The target was a DUF2383 domain-containing protein from an unclassified Variovorax.

Target sequence: MNNSQNQELHAVLKRFDPDTLVETVRELGEDWAKANSSASSLEETRKTLLAKLTREYMNNGLRSGAAGERAKSVSVSSAEQSALADERYEQHLDLMVQAREYSDITRVRYDMGKMRLELMRSQMATVRQEMSFSRFAT

Starting nanobody, numbered sequentially along its chain: EVQLVESGGGLVQPGGSLRLSCTASGMDTYPLIMGWYRQAPGNQRELAATIKLLGKTNYADSVKGRFTISRDKNTVYLQMNSLKPEDTAVYYCHLLAYSPGRGTLDYWGQGTQVTVSS

The two are predicted to dock like this:
Amino acid sequence: MNNSQNQELHAVLKRFDPDTLVETVRELGEDWAKANSSASSLEETRKTLLAKLTREYMNNGLRSGAAGERAKSVSVSSAEQSALADERYEQHLDLMVQAREYSDITRVRYDMGKMRLELMRSQMATVRQEMSFSRFAT
Amino acid sequence: EVQLVESGGGLVQPGGSLRLSCTASGMDTYPLIMGWYRQAPGNQRELAATIKLLGKTNYADSVKGRFTISRDKNTVYLQMNSLKPEDTAVYYCHLLAYSPGRGTLDYWGQGTQVTVSS
């Protein structure tokens, strides 16, 4: 009875390797934290980049002509349309999408690691309860 | 501070192979894009290959089928096969990363010489 229960406990420990599993799940959590930080920062700064590019296009209109100050003939709406089409803005959007997609994948990996930790805890608790009942059944 | 450590360059005969590696350190996030650019004497620096976090690759036409880029988080590798004298250049590791508060930043390695000669 005690030998059979010890073998069951050793099988659970061998199946999960608790020290390695805990370290793996910690690493997965850190990976997600880094990925999410990058994605959030890109998302939070998108409008700031658009504003900077719009101002750049308005300033270029100001500098451009012998007719002088063209900035008053360049509407904010026209400058914003140019900024939306700018390669720098397109690159930011592409990086934003990639960063969010990677963050979502790393979250799934972390969630699956946590589920594996919970399975290990559940199987160990079952073995401990069986050991307790075996003692009283005698 | 961000540091790029490149290795794997050298002298090789035509048809030979080399593997370059580059590891980024000192970063709180993984680089969004990593890759290799090259510069032959008297020429402008040009793209050789890039790889995104999810593994999507982009190759210059001149190296397609001969070079293979791969990545493990903050380390990038370039396997260069069937090397030609035209591949002789300084190869620079490049990464594009996002830093909160500082925006998108480019980082360049110091360069490693690859020489292909008979």
């Amino acid at each position: 009875m005690n030998n059979s229960q010890n073998q069951e406990l050793h099988a659970v420990l061998k199946r999960f390797d608790p020290d390695t599993l805990v370290e793996t799940v910690r690493e997965l959590g850190e990976d997600w934290a880094k990925a999410n930080s990058s994605a959030s920062s890109l998302e939070e700064t998108r409008k700031t980049l658009l504003a900077k590019l719009t101002r750049e296009y308005m300033n270029n209109g100001l500098r451009s002509g012998a007719a002088g100050e063209r900035a008053k003939s360049v509407s904010v709406s026209s400058a914003e349309q140019s900024a939306l089409a700018d390669e720098r803005y397109e690159q930011h959007l592409d990086l934003m999408v990639q960063a969010r997609e990677y963050s979502d994948i790393t979250r799934v990996r972390y969630d699956m690691g946590k589920m594996r930790l919970e399975l290990m805890r559940s199987q160990m608790a079952t073995v401990r309860q069986e050991m307790s009942f075996s003692r009283f059944a005698t | 501070e961000v540091q790029l450590v490149e290795s794997g360059g050298g002298l090789v005969q035509p048809g030979g192979s080399l593997r370059l590696s580059c590891t980024a350190s000192g970063m709180d996030t993984y680089p969004l894009i990593m890759g290799w650019y090259r510069q032959a004497p008297g020429n402008q620096r040009e793209l050789a290959a890039t790889i995104k976090l999810l593994g999507k690759t982009n190759y210059a036409d001149s190296v397609k089928g001969r070079f293979t880029i791969s990545r493990d988080k903050n380390t990038v590798y370039l396997q260069m096969n069937s090397l030609k004298p035209e591949d002789t250049a300084v190869y620079y590791c490049h990464l594009l990363a996002y830093s909160p508060g500082r925006g998108t930043l480019d980082y360049w390695g110091q360069g490693t010489q690859v020489t292909v000669s008979s």

All structures and effects on binding described here were computed, and none was measured in a laboratory.

The first candidate, Leu53Lys + Thr104Ser in the binder's CDR2 and CDR3, was predicted to weaken binding. Neither it nor the starting nanobody could be placed reliably on the target, so contacts offered no explanation. The starting sequence remained the baseline.

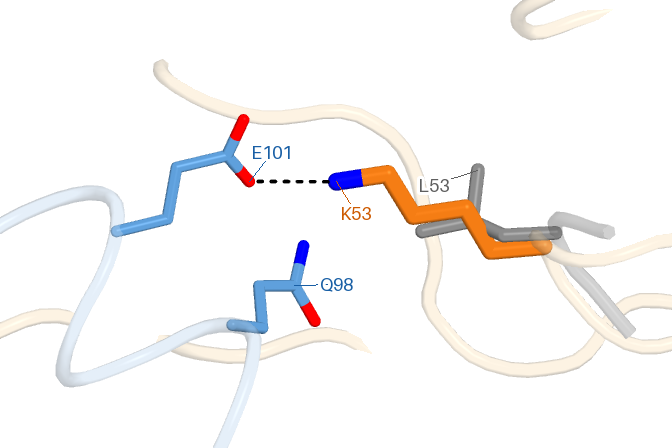
Leu53Lys near target Gln98 and Glu101, with the old binder laid onto the new pose, the old side chain gray, the new one orange and target residues blue. Only one of the repeated predictions is pictured each time, with dashes for its possible hydrogen bonds; some don't hold up in repeat predictions, and the text doesn't count them.

Leu32Asn, in CDR1, was expected to give a stronger binder. The nanobody now settled into a defined pose, with Asn32 against target Leu95. Without a reliable earlier pose, it was unclear why the polar amide did better than leucine. This candidate became the baseline.

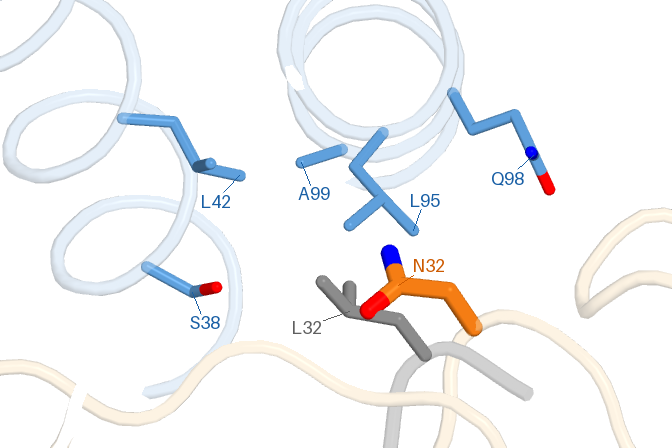
Leu32Asn with target Ser38, Leu42, Leu95, Gln98 and Ala99.

In CDR3, Pro100Gly + Asp106Ser was predicted to weaken binding. Pro100 had rested against target Ser41, Asp106 had no consistent partner, and the candidate's placement was uncertain. Exchanging rigid proline for flexible glycine may have loosened the loop, though the two effects could not be separated. Both substitutions were dropped.

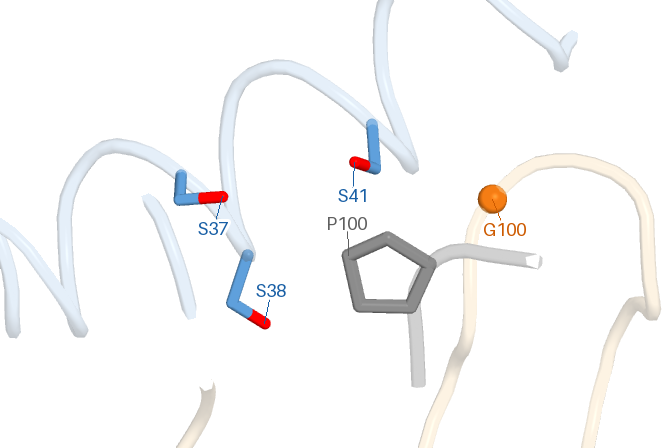
Pro100Gly with target Ser37, Ser38 and Ser41.

With Leu54Tyr in CDR2, the nanobody was expected to be a much weaker binder. Leu54 had lain against target Glu101, Tyr102 and Ile105, whereas tyrosine left no dependable pose. Its hydroxyl may have been hard to accommodate on that partly nonpolar patch. Leucine stayed.

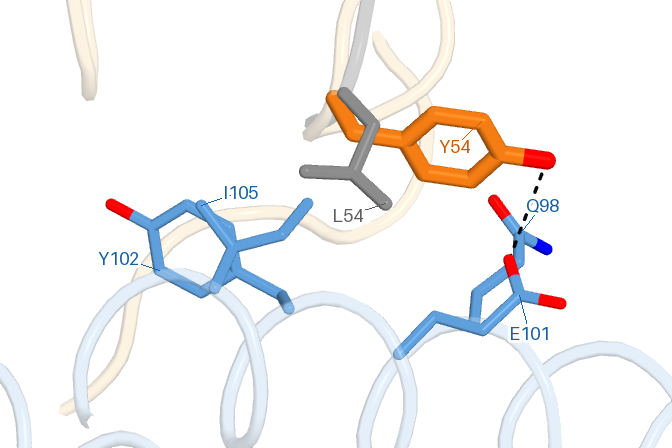
Leu54Tyr with target Gln98, Glu101, Tyr102 and Ile105.

Pro31Ile, in CDR1, was predicted to strengthen binding. Proline had made no lasting contact, but isoleucine reached target Ala99 and Tyr102. Nearby, the backbone of binder Asn32 gained a hydrogen bond to target Gln98, and binder Ile33 met target Asp94 and Leu95. In exchange, Asn32 left Leu95, and hydrogen bonds from binder Tyr30 to target Asp31 and from binder Tyr98 to target Thr45 disappeared. A larger hydrophobic side chain on a freer backbone plausibly seated CDR1 better along the helix. Ile31 joined the baseline.

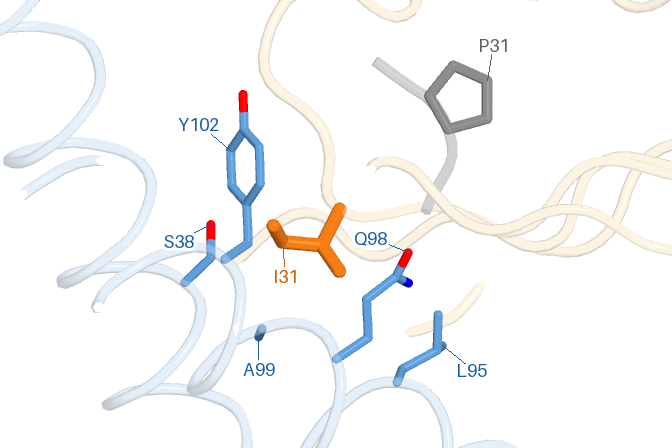
Pro31Ile with target Leu95, Gln98, Ala99 and Tyr102, the old binder overlaid on the new pose.

The CDR3 substitution Tyr98Val was predicted to weaken binding sharply. Tyr98 had hydrogen-bonded to target Ser41 and leaned on both Ser41 and Leu42, and with valine no trustworthy pose emerged. Short and lacking a hydroxyl, valine probably could replace neither interaction. Tyrosine was retained.

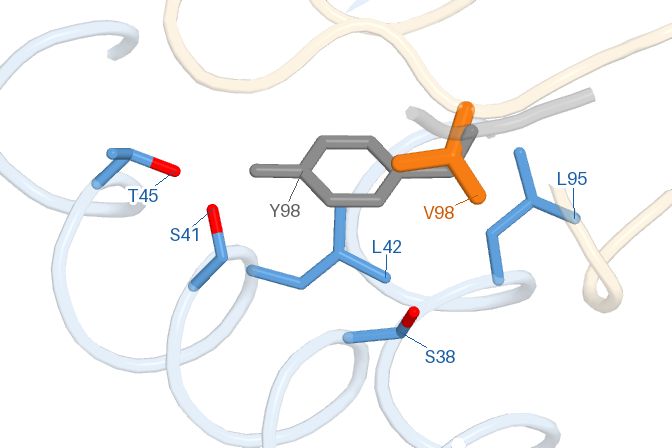
Tyr98Val with target Ser38, Ser41, Leu42, Thr45 and Leu95.

Tyr30Asn, in CDR1, left predicted binding about the same. Tyr30 had no stable contact in this baseline, and asparagine only grazed target Tyr102, so little seemed to be lost or gained. The baseline stood.

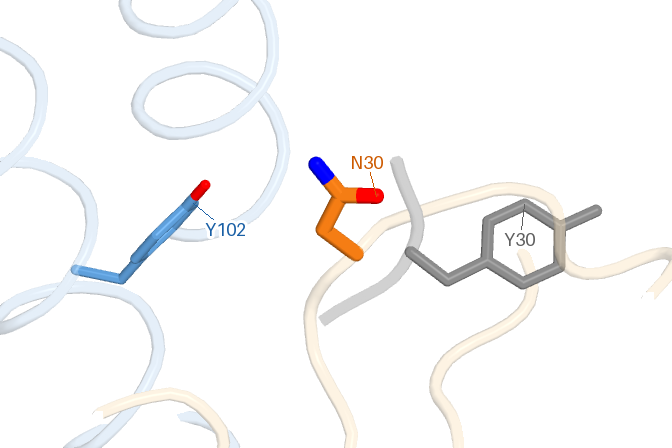
Tyr30Asn with target Tyr102.

The candidate carrying Leu96Thr in CDR3 was expected to be a weaker binder. Leucine had fitted against target Gln91 and Leu95, while threonine just brushed Gln91. Binder Ile33 also lost target Asp94, although binder Tyr98 recovered its hydrogen bond to target Thr45. The smaller, more polar side chain likely covered the helix less well, and it was not kept.

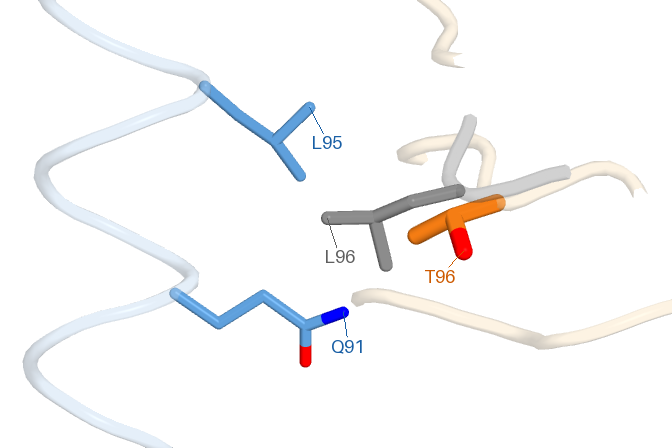
Leu96Thr with target Gln91 and Leu95.

Lys52Asn + Leu53Ala, in CDR2, was predicted to strengthen binding greatly. Lys52 had formed a salt bridge with target Asp94. Asn52 instead hydrogen-bonded to Asp94 and sat against it, while still touching target Gln98. Ala53 kept the backbone hydrogen bond to Gln98 but gave up leucine's packing against Gln98 and target Tyr102.

Elsewhere, binder framework residue Tyr37 gained a hydrogen bond and close contact with target Glu87. Binder Ile31 and Leu54 both lost target Tyr102, and Leu54 also lost target Ile105. The shorter side chains may have let the nanobody settle toward the Glu87 end of the helix, but neither substitution could be credited alone. Both entered the baseline.

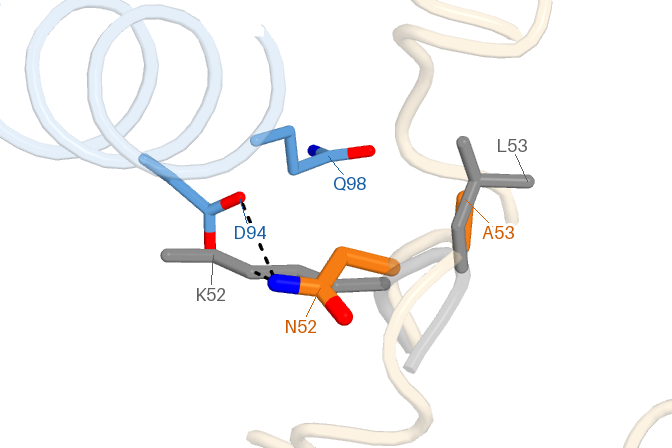
Lys52Asn + Leu53Ala with target Asp94 and Gln98, the old binder overlaid on the new pose.

Thr104Ile, in CDR3, was expected to make an equally strong binder. Threonine had touched target Leu95, and isoleucine added target Leu42 and His92. The broader contact brought no evident advantage, for reasons the structure did not reveal. Thr104 stayed.

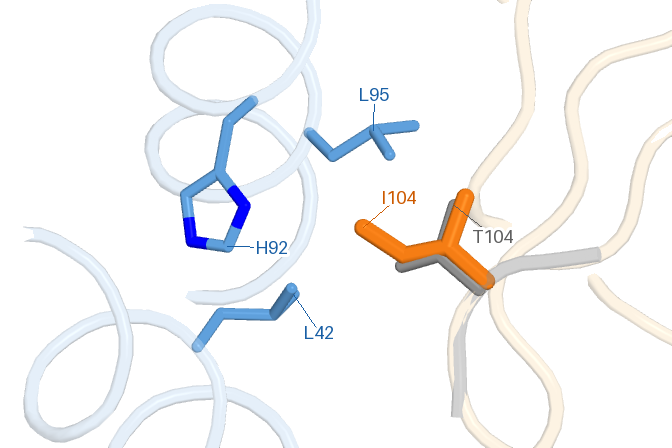
Thr104Ile with target Leu42, His92 and Leu95.

Asp106Ser on its own had no clear effect on predicted binding. Neither side chain at this CDR3 position engaged the target steadily, though binder Leu47 picked up target Glu87. This hinted that Pro100Gly had caused the earlier pair's loss, with the caveat that the baseline had since changed. Serine was not adopted.

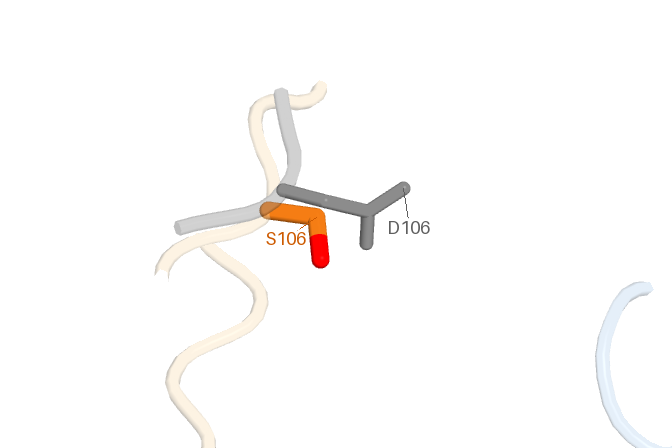
Asp106Ser, with no target residue near enough to draw.

For Leu54Phe + Pro100Asp, spanning CDR2 and CDR3, binding was predicted to stay much the same. Phe54 preserved leucine's contacts with target Gln98 and Glu101 and extended to Tyr102 and Ile105. Asp100, like proline, only skimmed target Ser38, and binder Leu47 again met target Glu87. An aromatic ring thus seemed tolerable at position 54 in this setting, although the two substitutions might have offset each other. Neither was carried forward.

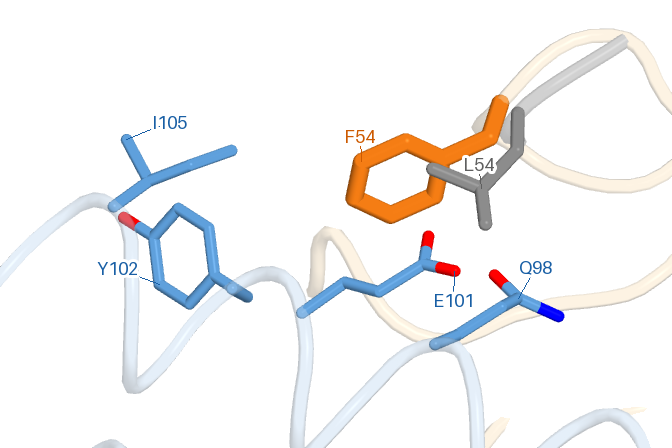
Leu54Phe with target Gln98, Glu101, Tyr102 and Ile105.

Thr57Ile, in CDR2, was predicted neither to strengthen nor to weaken binding appreciably. Position 57 had no persistent partner before or after. The contact between binder Leu47 and target Glu87 appeared once more without apparent benefit, and the baseline was unchanged.

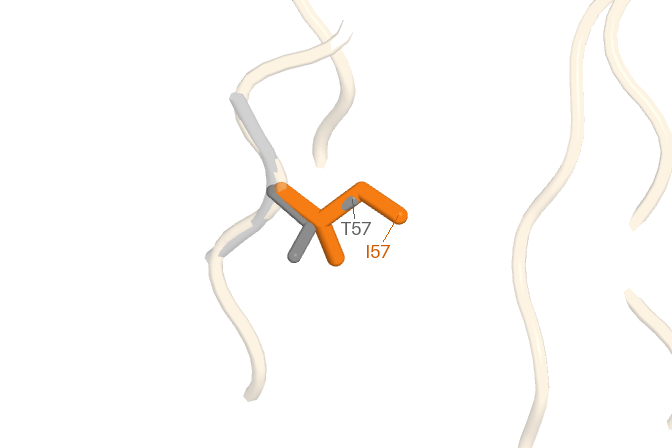
Thr57Ile, with no target residue close enough to show.

The CDR1 substitution Ile33Tyr was expected to produce a far weaker binder. Isoleucine had spanned target Gln91, Asp94 and Leu95, and tyrosine held the first two but lost Leu95. Binder Tyr37 also lost its packing against target Glu87 and its hydrogen bond to Gln91. The bulky ring may have propped the framework away from the helix. Ile33 was kept.

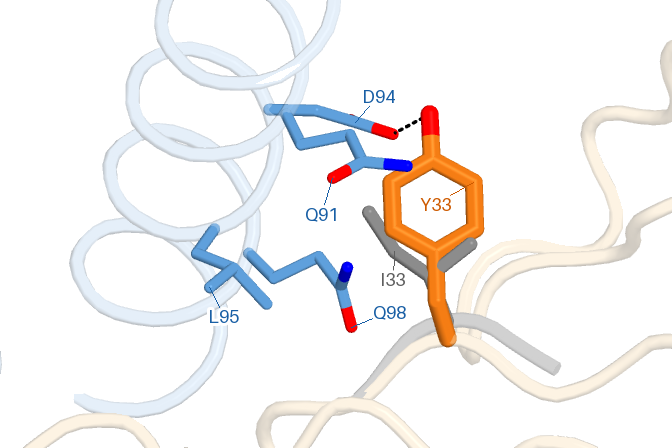
Ile33Tyr with target Gln91, Asp94, Leu95 and Gln98.

After Tyr30Ser in CDR1, predicted binding was essentially level. Tyr30 by now rested on target Tyr102, whereas serine made only glancing contact with it and with target Gln98. Binder Ala53 lost its backbone hydrogen bond to Gln98, and binder Leu47 gained target Glu87. The ring at position 30 appeared dispensable, but the baseline remained as it was.

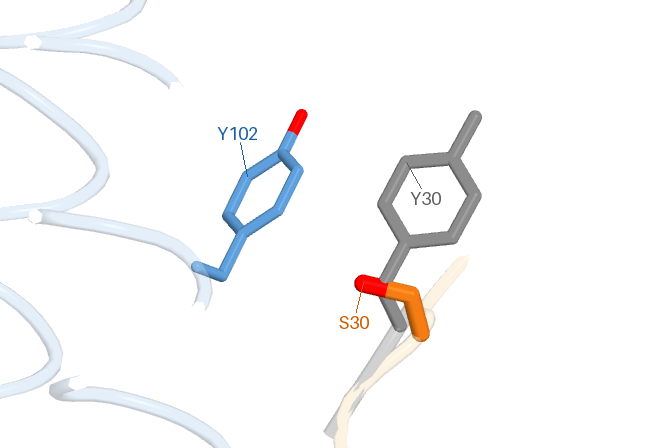
Tyr30Ser with target Tyr102.

Tyr30Met was expected to give a binder of similar strength. Methionine maintained the contact with target Tyr102, while the hydrogen bond from binder Ala53 to target Gln98 again disappeared. With asparagine, serine and methionine all tolerated, position 30 looked peripheral. Methionine was not taken up.

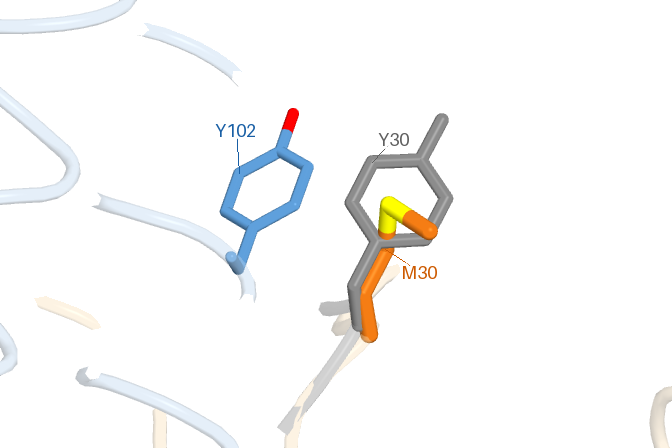
Tyr30Met with target Tyr102.

The best design overall carried Pro31Ile + Leu32Asn + Lys52Asn + Leu53Ala. It was expected to be a far stronger binder than the starting nanobody, although its modelled interface was only moderately confident.

Final sequence: EVQLVESGGGLVQPGGSLRLSCTASGMDTYINIMGWYRQAPGNQRELAATINALGKTNYADSVKGRFTISRDKNTVYLQMNSLKPEDTAVYYCHLLAYSPGRGTLDYWGQGTQVTVSS

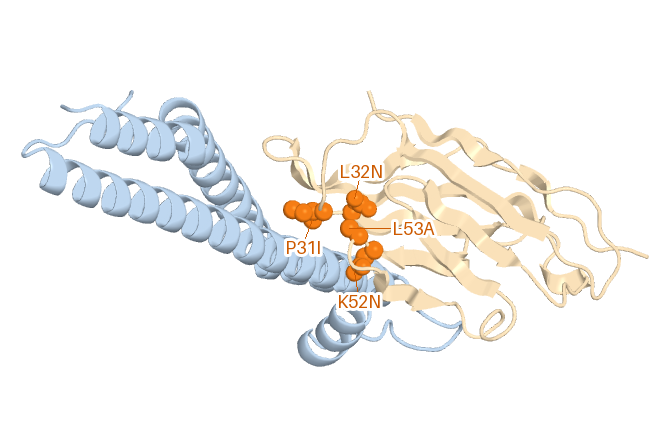
The final complex, with the target pale blue, the binder pale orange and side chains that differ from the start as orange spheres.

The predictions favored a binder that covered the target's helical face from Glu87 to Tyr102, along with Ser38, Ser41 and Leu42 on a neighboring helix. Around target Leu95 they favored aliphatic side chains, namely binder Ile31, Ile33 and Leu96. Hydrogen bonds bordered this patch, running from binder Tyr37 to target Glu87 and Gln91, from binder Tyr98 to target Ser41, and from the binder backbone at 32 and 53 to target Gln98. Asparagine was preferred over leucine at binder position 32, and the compact pair Asn52 and Ala53 was favored even at the cost of a salt bridge to target Asp94.

The predictions argued against tyrosine at binder positions 33 and 54, a small polar residue at 96, a short side chain in place of Tyr98 and possibly glycine at 100. The substitutions tried singly at 30, 57, 104 and 106 made little difference, even when they added contacts.